Designing a minibinder for a cyclic nucleotide-binding domain

How can one small protein fit a surface that mixes charged groups with greasy ones? This site, on a cyclic nucleotide-binding domain-containing protein from Alphaproteobacteria, combines strands bearing acids, arginines and a methionine with helices bearing tyrosines, aliphatic side chains and more charges. A binder has to cover the nonpolar parts without leaving buried polar groups unpaired.

The target sequence: MADILDYCEGLKTVTFKSGAVILPEGEQLGRLYILISGDVEIIRERMQVTHVDEPGSFFGEMSVLLDMPHTATVKALSDVTAYEIPDALTFLEAQPEFSLHIATILARRLYYTTSYLVDLQQQAAGRRQDLDLVDEILANLARDNGATRRR

The starting binder, 85 residues in four helices: SDEELMRKLNRFVHKFRKKHGIPAEYLDAIMDLLIHFDFSPEEMIRHFLYFMIFPIRMYYKENGSDKADEVIKEFLDELEEVLKQ

In silico complex, binder last:
Amino acid sequence: MADILDYCEGLKTVTFKSGAVILPEGEQLGRLYILISGDVEIIRERMQVTHVDEPGSFFGEMSVLLDMPHTATVKALSDVTAYEIPDALTFLEAQPEFSLHIATILARRLYYTTSYLVDLQQQAAGRRQDLDLVDEILANLARDNGATRRR
Amino acid sequence: SDEELMRKLNRFVHKFRKKHGIPAEYLDAIMDLLIHFDFSPEEMIRHFLYFMIFPIRMYYKENGSDKADEVIKEFLDELEEVLKQ
Repeated sequence: MADILDYCEGLKTVTFKSGAVILPEGEQLGRLYILISGDVEIIRERMQVTHVDEPGSFFGEMSVLLDMPHTATVKALSDVTAYEIPDALTFLEAQPEFSLHIATILARRLYYTTSYLVDLQQQAAGRRQDLDLVDEILANLARDNGATRRR
Repeated sequence: SDEELMRKLNRFVHKFRKKHGIPAEYLDAIMDLLIHFDFSPEEMIRHFLYFMIFPIRMYYKENGSDKADEVIKEFLDELEEVLKQ
């Protein structure tokens, strides 16, 4: 019973056709979606930042938890089936195990972000070759294509 | 364009991650960075690429494997090929 999907039994399911916008950037719908199946992309200011296909992934939680507009667009890359929670804050307040699961995932994200920052600090101090190789590849790409990396 | 490049990079990373069995949770932090900080398109691409090296190292380290350098070399070689297309 540790899977977030186990807590979603009985919730409304919705479908989105490929290309449909699930959560539009800049709006504030107060909804939470939990992925059942399909492929979803996250877009910030026209840039695709990630591709999500893991069942149990959730969207809209930051807007609900922080009481702020959606900071990115959530869009279907394929046909998508998801649970829809329209009054998500009320649901989260009434479902402590579901809320603990979300809190655990957010804590893990913080742990990985913090670990990344420590790794960057160590690389800067020790001049690790991984970052140098990425910079070299990007520099070669800009030179070969004549493109400016910054404006 | 940077938008087209980022889509190409996302497709590459998605396939590469799945090929090597690297769980998506290792990428979750990059999503938070790219969504919540005010990066330019060029900064998003740079941080996206930097961050991909970290999940590879973290995954193999947590699994007690010494394959990280080999897989990173494979990642960089394949990245160069993708960018030439």

All structures and outcomes here are a structural model's predictions, plausible but never checked by experiment. Each candidate makes one or more changes to the parent sequence, meaning the best binder so far.

The binder's H14 lies against target H51 and D53, its R17 and D32 form salt bridges with target D53 and R109, and its L83 grazes target I137 and L141. Would ordering H14->N, R17->A, D32->E and L83->W give me a better binder than I have now?

No, the prediction is a far worse binder, so the parent sequence stays. Both bridges disappear, E32 pairs with target R44 instead, W83 meets target L138 and L141, and the binder sits differently. The lost pairings may contribute, though no change is isolated.

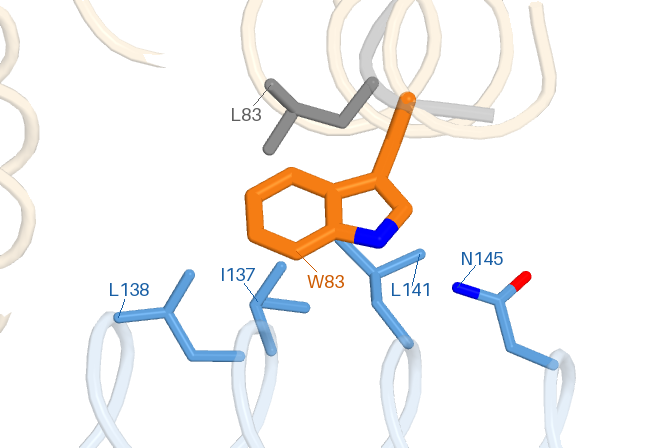
L83->W near target I137, L138, L141 and N145, with the old side chain gray, the new one orange and target residues blue. In every panel, a dashed line is a polar contact in that particular model; the description keeps to bonds found in a majority of the models.

The binder's E42, in helix 3, makes no lasting contact with the target. Is the E42->D variant worse at binding than the parent sequence?

No, they are computed to be comparable, and the change is not kept. The shorter acid also finds no partner, which probably explains the indifference.

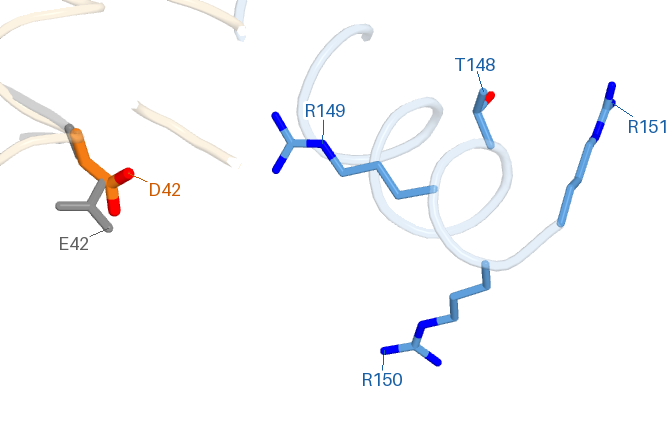
E42->D, shown with target T148, R149, R150 and R151.

In helix 4, the binder's L76 rests on target L133 and I137. Is L76->V worth synthesizing if my goal is tighter binding?

Probably not; predicted binding looks unchanged, and leucine stays. Valine reaches the same residues, so a smaller aliphatic group seems sufficient.

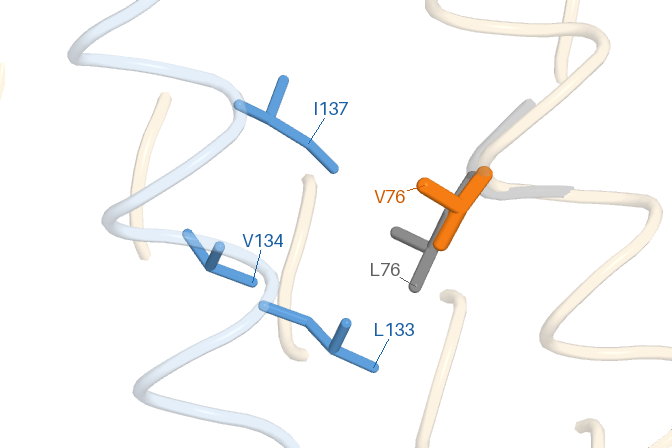
L76->V beside target L133, V134 and I137.

In helix 3, the binder's L49 covers target V134 and L138, while its E62 skims target Y112. Does a candidate with L49->R and E62->Q bind less well than the parent sequence?

No, it is predicted to bind about as well, and is set aside. R49 loses the leucine's contacts, and Q62 brushes target Y111 and Y112. The binder repositions, and new contacts from its helix 2 to target Y112 and Y116 may compensate.

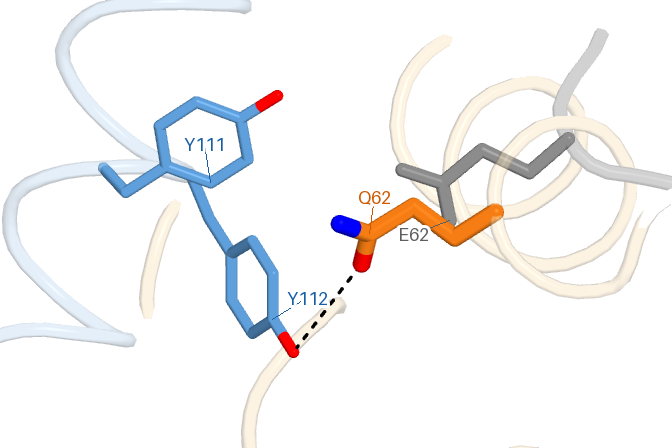
E62->Q beside target Y111 and Y112.

The binder's P41, early in helix 3, touches target M47. Does P41->A cost us anything in binding?

No cost; modelled binding holds, though the change is not adopted. Alanine touches the same methionine, suggesting that the proline ring is dispensable.

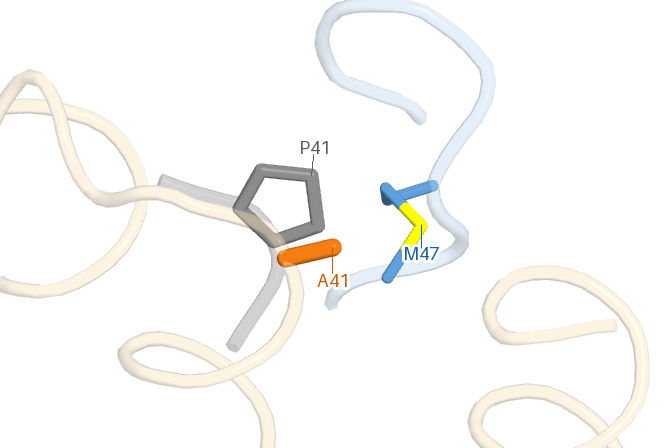
P41->A beside target M47.

The binder's E3, in helix 1, forms a salt bridge with target R46 and touches target M47; its I53 meets target D130. Would ordering E3->V with I53->V give me a better binder?

No, a worse one is predicted, and neither change is kept. V53 retains its contact, but V3 holds only the methionine. Valine cannot pair with arginine's charge, a plausible cause, although the binder's I35 and H36 also leave target T71.

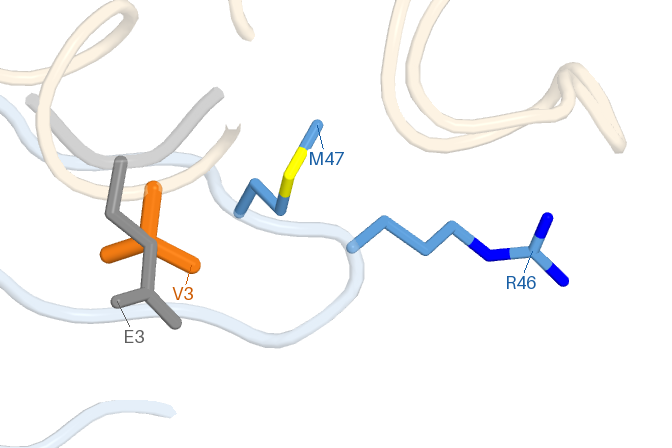
E3->V beside target R46 and M47.

The binder's K18, in helix 1, forms a salt bridge with target D53. Is the K18->H variant worse at binding than the parent sequence?

No, it is predicted to be better, and becomes the parent sequence. Histidine hydrogen-bonds to the same aspartate. Elsewhere, binder M31 reaches target I42, and binder D38 no longer sits near the like charge of target E45. The gain may come from these adjustments as much as from the new bond.

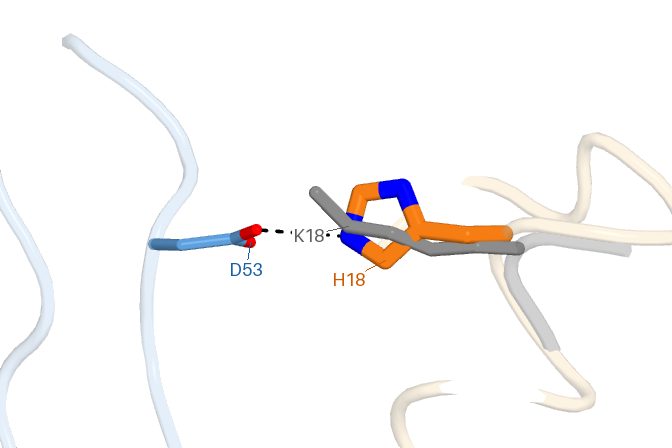
K18->H beside target D53.

The binder's D2 and E3 touch target M47, with E3 also bridging to target R46; its F51 lies on target Y116, and its I72 grazes target D130. Is a candidate with D2->F, E3->I, F51->M and I72->L worth synthesizing for tighter binding?

No, it is expected to bind worse, and is dropped. F2, M51 and L72 keep their predecessors' partners. I3 still touches the arginine but cannot form a salt bridge, which again suggests that the glutamate matters.

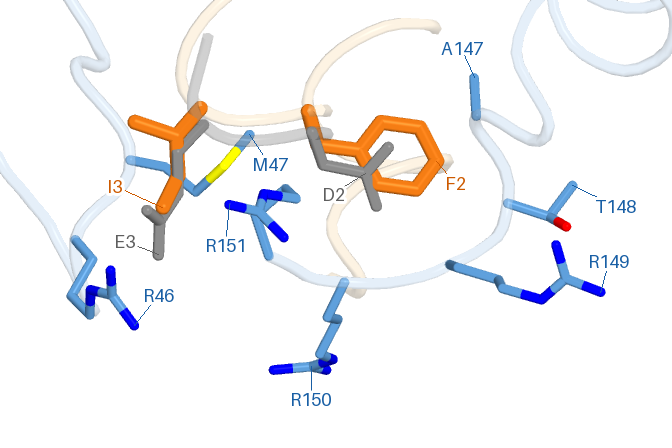
E3->I and D2->F, with target R46, M47 and A147 through R151.

The binder's M6 touches target M47, its E25 skims target R108 and Y112, and its L76 meets target L133. Its L34 contacts target V49 and makes a backbone hydrogen bond to target R44. Does a candidate with M6->F, E25->Y, L34->F and L76->F bind less well?

Yes, far less well in the model, so the parent sequence stands. F6, Y25 and F76 all find contacts, but F34 scarcely reaches the valine, and backbone bonds from binder positions 34 and 37 to target R44 vanish. The added bulk may disturb the fit against the strands.

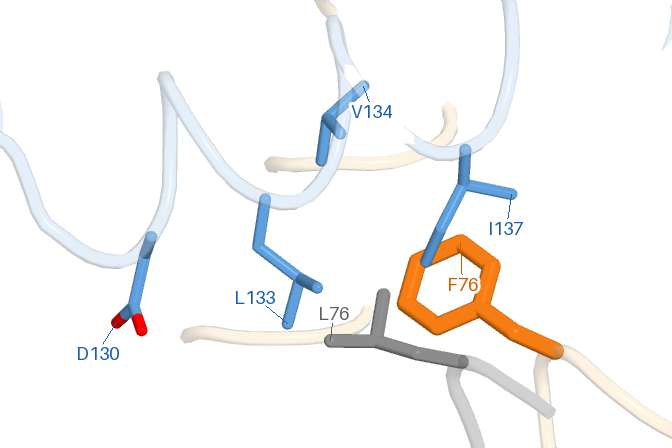
L76->F among target D130, L133, V134 and I137.

In helix 2, the binder's M31 touches target I42 and T50. In helix 3, its M44 and M58 touch target M47 and Y112 respectively, while its P55 has no regular partner. Do M31->A, M44->K, P55->I and M58->Q cost us anything in binding?

No, they bring a large predicted gain, and all are carried forward. A31 keeps only the threonine, K44 and Q58 keep their partners, and I55 stays off the target. Binder L5 and I45 now reach target L141 and L138. A smaller residue at 31, or a helix freed of a mid-helix proline, might improve the seating, but the credit cannot be divided.

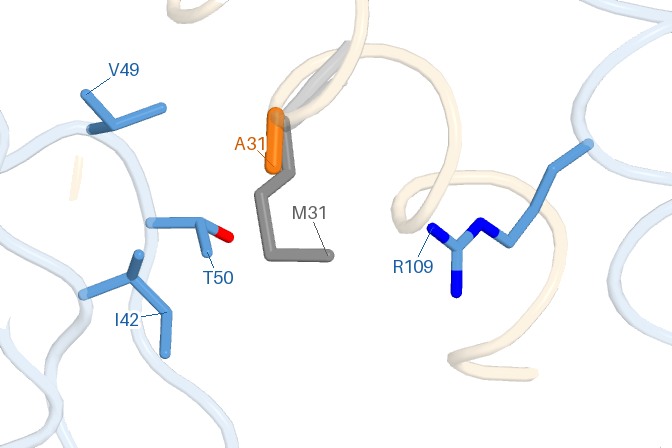
M31->A among target I42, V49, T50 and R109.

The binder's L33 and F51 touch target Y116, F51 also meets target Y112, and its L49 covers target V134 and L138. Its Y50 lies among target Y116, L120, L131 and V134 and hydrogen-bonds to target D135. Would ordering L33->I, L49->Q, Y50->K and F51->H give me a better binder?

No, a far worse one by prediction, and it is discarded. I33 and H51 retain target Y116, but Q49 disengages, K50 ends up near the like charge of target R127, and the binder moves. Stripping nonpolar cover from the target's helices is the likely cost.

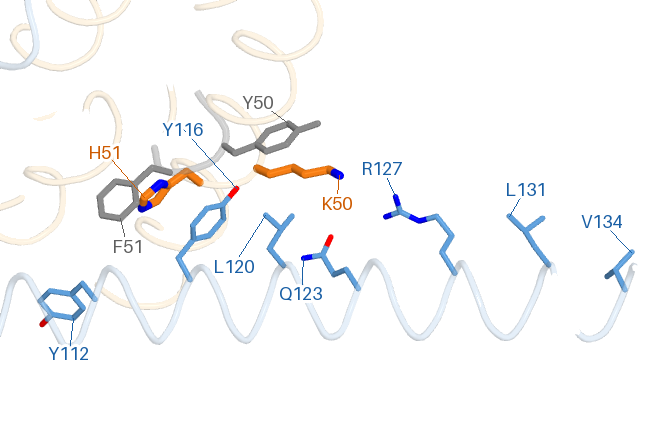
Y50->K and F51->H, with target Y112, Y116, L120, R127, L131 and V134.

The binder's E80, in helix 4, leans on target I137. Is the E80->R variant worse at binding than the parent sequence?

No, the predictions are comparable, and glutamate stays. Arginine touches the same isoleucine, so the sign of the charge seems unimportant here.

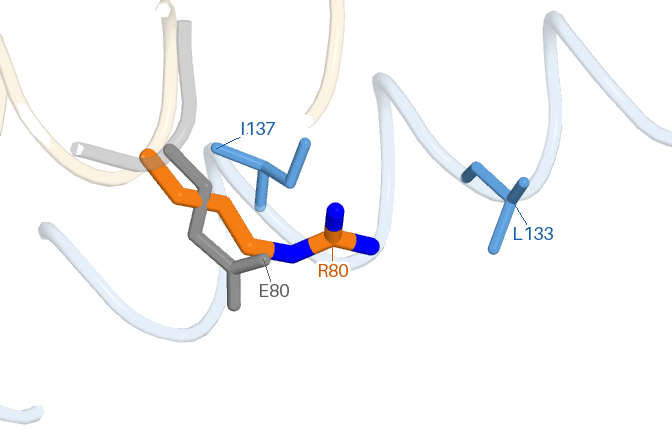
E80->R beside target L133 and I137.

The binder's M6 and L34 touch target M47 and V49 respectively, its Y50 spans the nonpolar patch beside target D135, and its F54 lies on target S115, Y116 and D119. Is a candidate with M6->K, L34->S, Y50->R and F54->H worth synthesizing for tighter binding?

No, it is predicted to bind worse, and is not kept. Yet most contacts survive and polar ones appear: K6 bonds to the backbone of target Q48 and V49, R50 bridges to target D135, and H54 bonds to target S115 and D119. These may not repay the cost of pulling polar groups out of water.

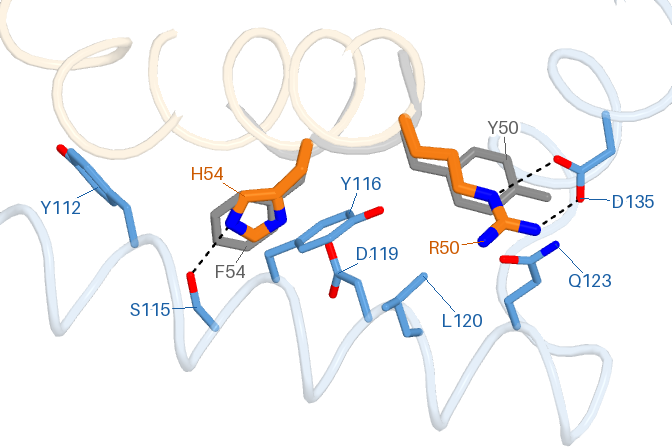
Y50->R and F54->H, with target S115, Y116, D119, L120 and D135.

The binder's L49 sits against target V134 and L138. Does the L49->V variant bind less well than the parent sequence?

No, about as well in the model; leucine is retained. Valine reaches only target V134, suggesting that this position need not cover both residues.

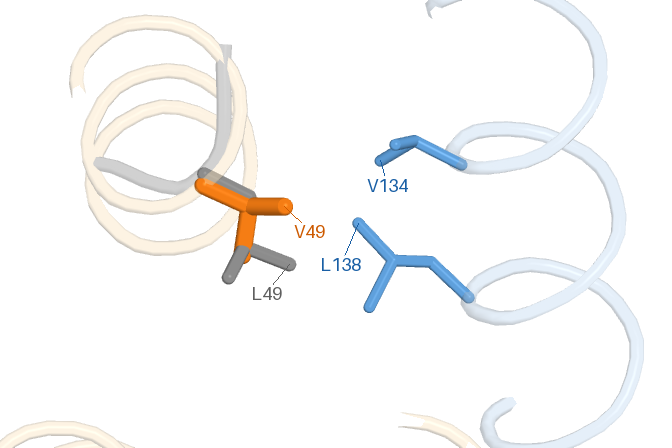
L49->V beside target V134 and L138.

The binder's E80 still rests against target I137. Does E80->M cost us anything in binding?

No, computed binding holds, and the parent sequence is unchanged. Methionine makes the same contact as glutamate and arginine, probably through the carbon stem they all share.

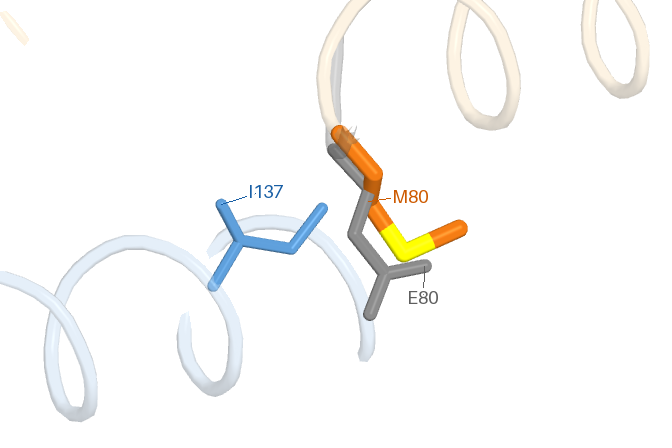
E80->M beside target I137.

The binder's I30, in helix 2, only brushes target V49, while its R46, in helix 3, forms a salt bridge with target D135. Would ordering I30->Q with R46->E give me a better binder?

Yes, a better binder is predicted, and it becomes the parent sequence. Q30 has no lasting contact, and E46 gives up the bridge and merely grazes target L138, so local contacts do not explain the gain. A new salt bridge from binder E25 to target R108 may help.

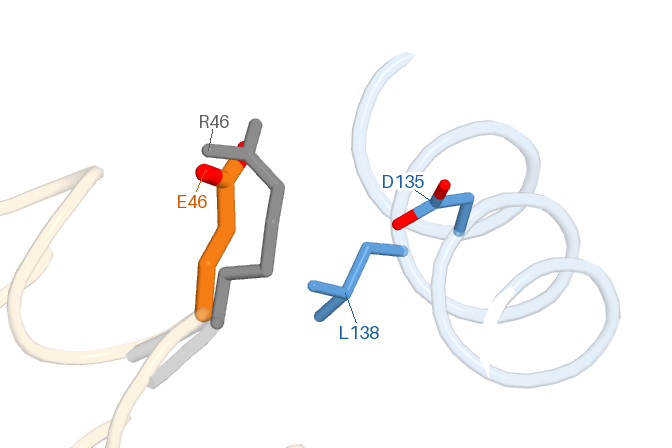
Binder R46->E near target D135 and L138.

The binder's H14 touches target H51 and D53, and its H18 hydrogen-bonds to that aspartate. Its A31 meets target T50, and its I35 nestles among target R44, V49, T71 and A72. Is a candidate with H14->Y, H18->K, A31->Y and I35->E worse at binding?

Yes, far worse by prediction, and it is dropped. Y14 and K18 both engage target D53, and Y31 adds target I42. E35 hydrogen-bonds to target R44 and T71 but loses target V49 and A72. A charge in this partly nonpolar spot may be costly, as may renewed bulk at 31 and the return of lysine at 18.

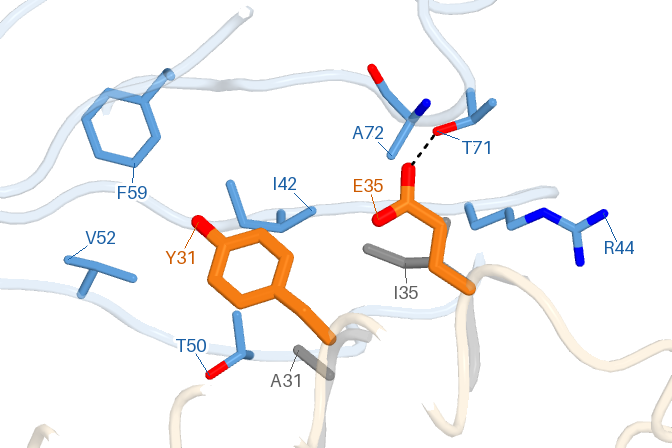
I35->E and A31->Y, with target I42, R44, T50, T71 and A72.

The binder's R17 and E25 bridge to target D53 and R108 respectively, its A29 contacts target R109 and T113, and its loop residue F37 skims target L117. Is a candidate with R17->K, E25->V, A29->S and F37->M worth synthesizing for tighter binding?

Probably not; modelled binding looks unchanged, so nothing is adopted. K17 and M37 have no regular partners, V25 lies against target R108 and Y112, and S29 keeps a backbone hydrogen bond to target T113. Both salt bridges go, so neither appears essential.

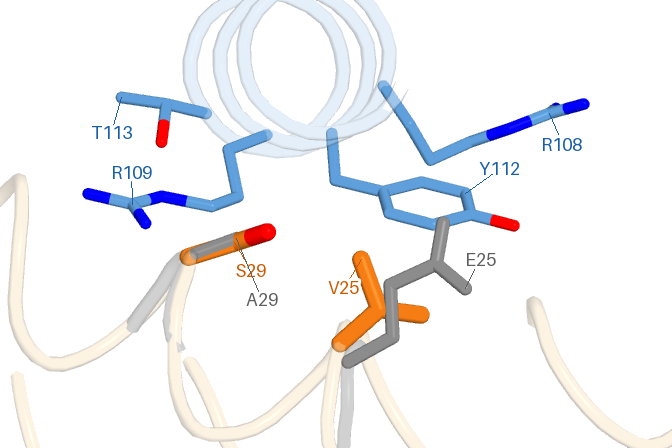
E25->V and A29->S, with target R108, R109, Y112 and T113.

The binder's E3 and D32 pair with target R46 and R109, while its A31 and E80 touch target T50 and I137. Does a candidate with E3->D, A31->K, D32->Q and E80->M bind less well than the parent sequence?

Yes, less well according to the model, and it is not kept. D3 bonds to the backbone of target Q48 and loses its arginine. Q32 touches target R109 without a salt bridge, and K31 puts positive charge near that same residue. M80 keeps its contact and was harmless alone, which points to the other changes.

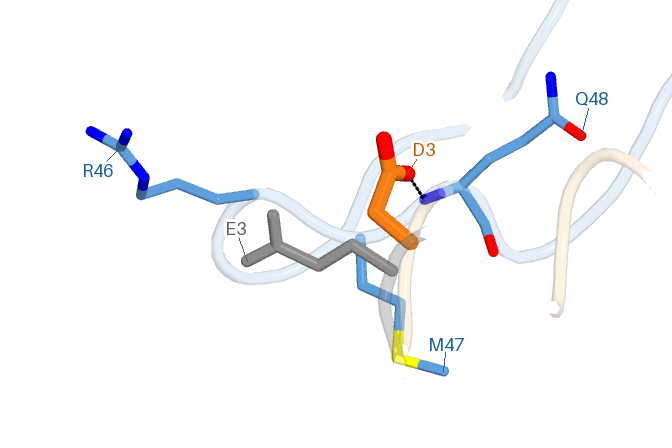
E3->D beside target R46, M47 and Q48.

Which design comes out best? It is the one carrying K18->H, I30->Q, M31->A, M44->K, R46->E, P55->I and M58->Q, which is predicted to bind far better than the start, with a confidently modelled interface.

Its sequence: SDEELMRKLNRFVHKFRHKHGIPAEYLDAQADLLIHFDFSPEEKIEHFLYFMIFIIRQYYKENGSDKADEVIKEFLDELEEVLKQ

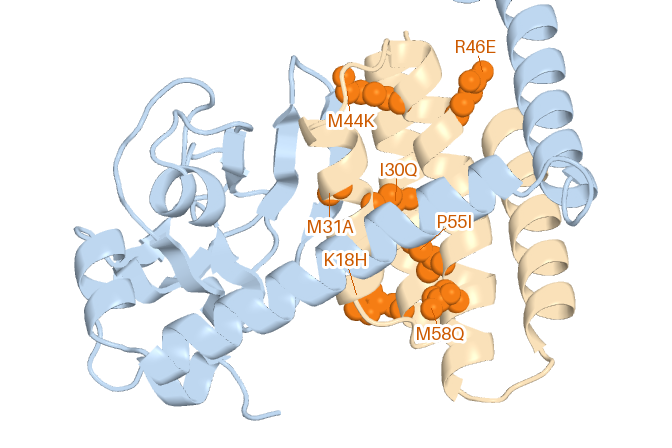
The whole final complex, with the target pale blue, the binder pale orange and side chains that differ from the start as orange spheres.

What does this target want from a binder?

Along the target's strands and loops, the predictions favor a glutamate at binder position 3, long enough to pair with target R46, and histidine over lysine at 18, facing target D53. In binder helix 2 they favor a small residue at 31, aspartate at 32 to pair with target R109, and aliphatic side chains at 34 and 35 against target V49. On the target's helices, they favor aromatic binder residues at 50, 51 and 54 around target Y116, with Y50 both covering nonpolar surface and bonding to target D135. The favored set also includes binder Q30, K44, E46, I55 and Q58. Apart from H18, these preferences are inferred from grouped changes.

Binder positions 41, 42, 49, 76 and 80 tolerate the single changes tried, without predicted gain. The predictions argue against crowding the strand-facing surface with large rings, or trading its nonpolar residues and the central aromatics for charged or polar ones, even when new hydrogen bonds or salt bridges result.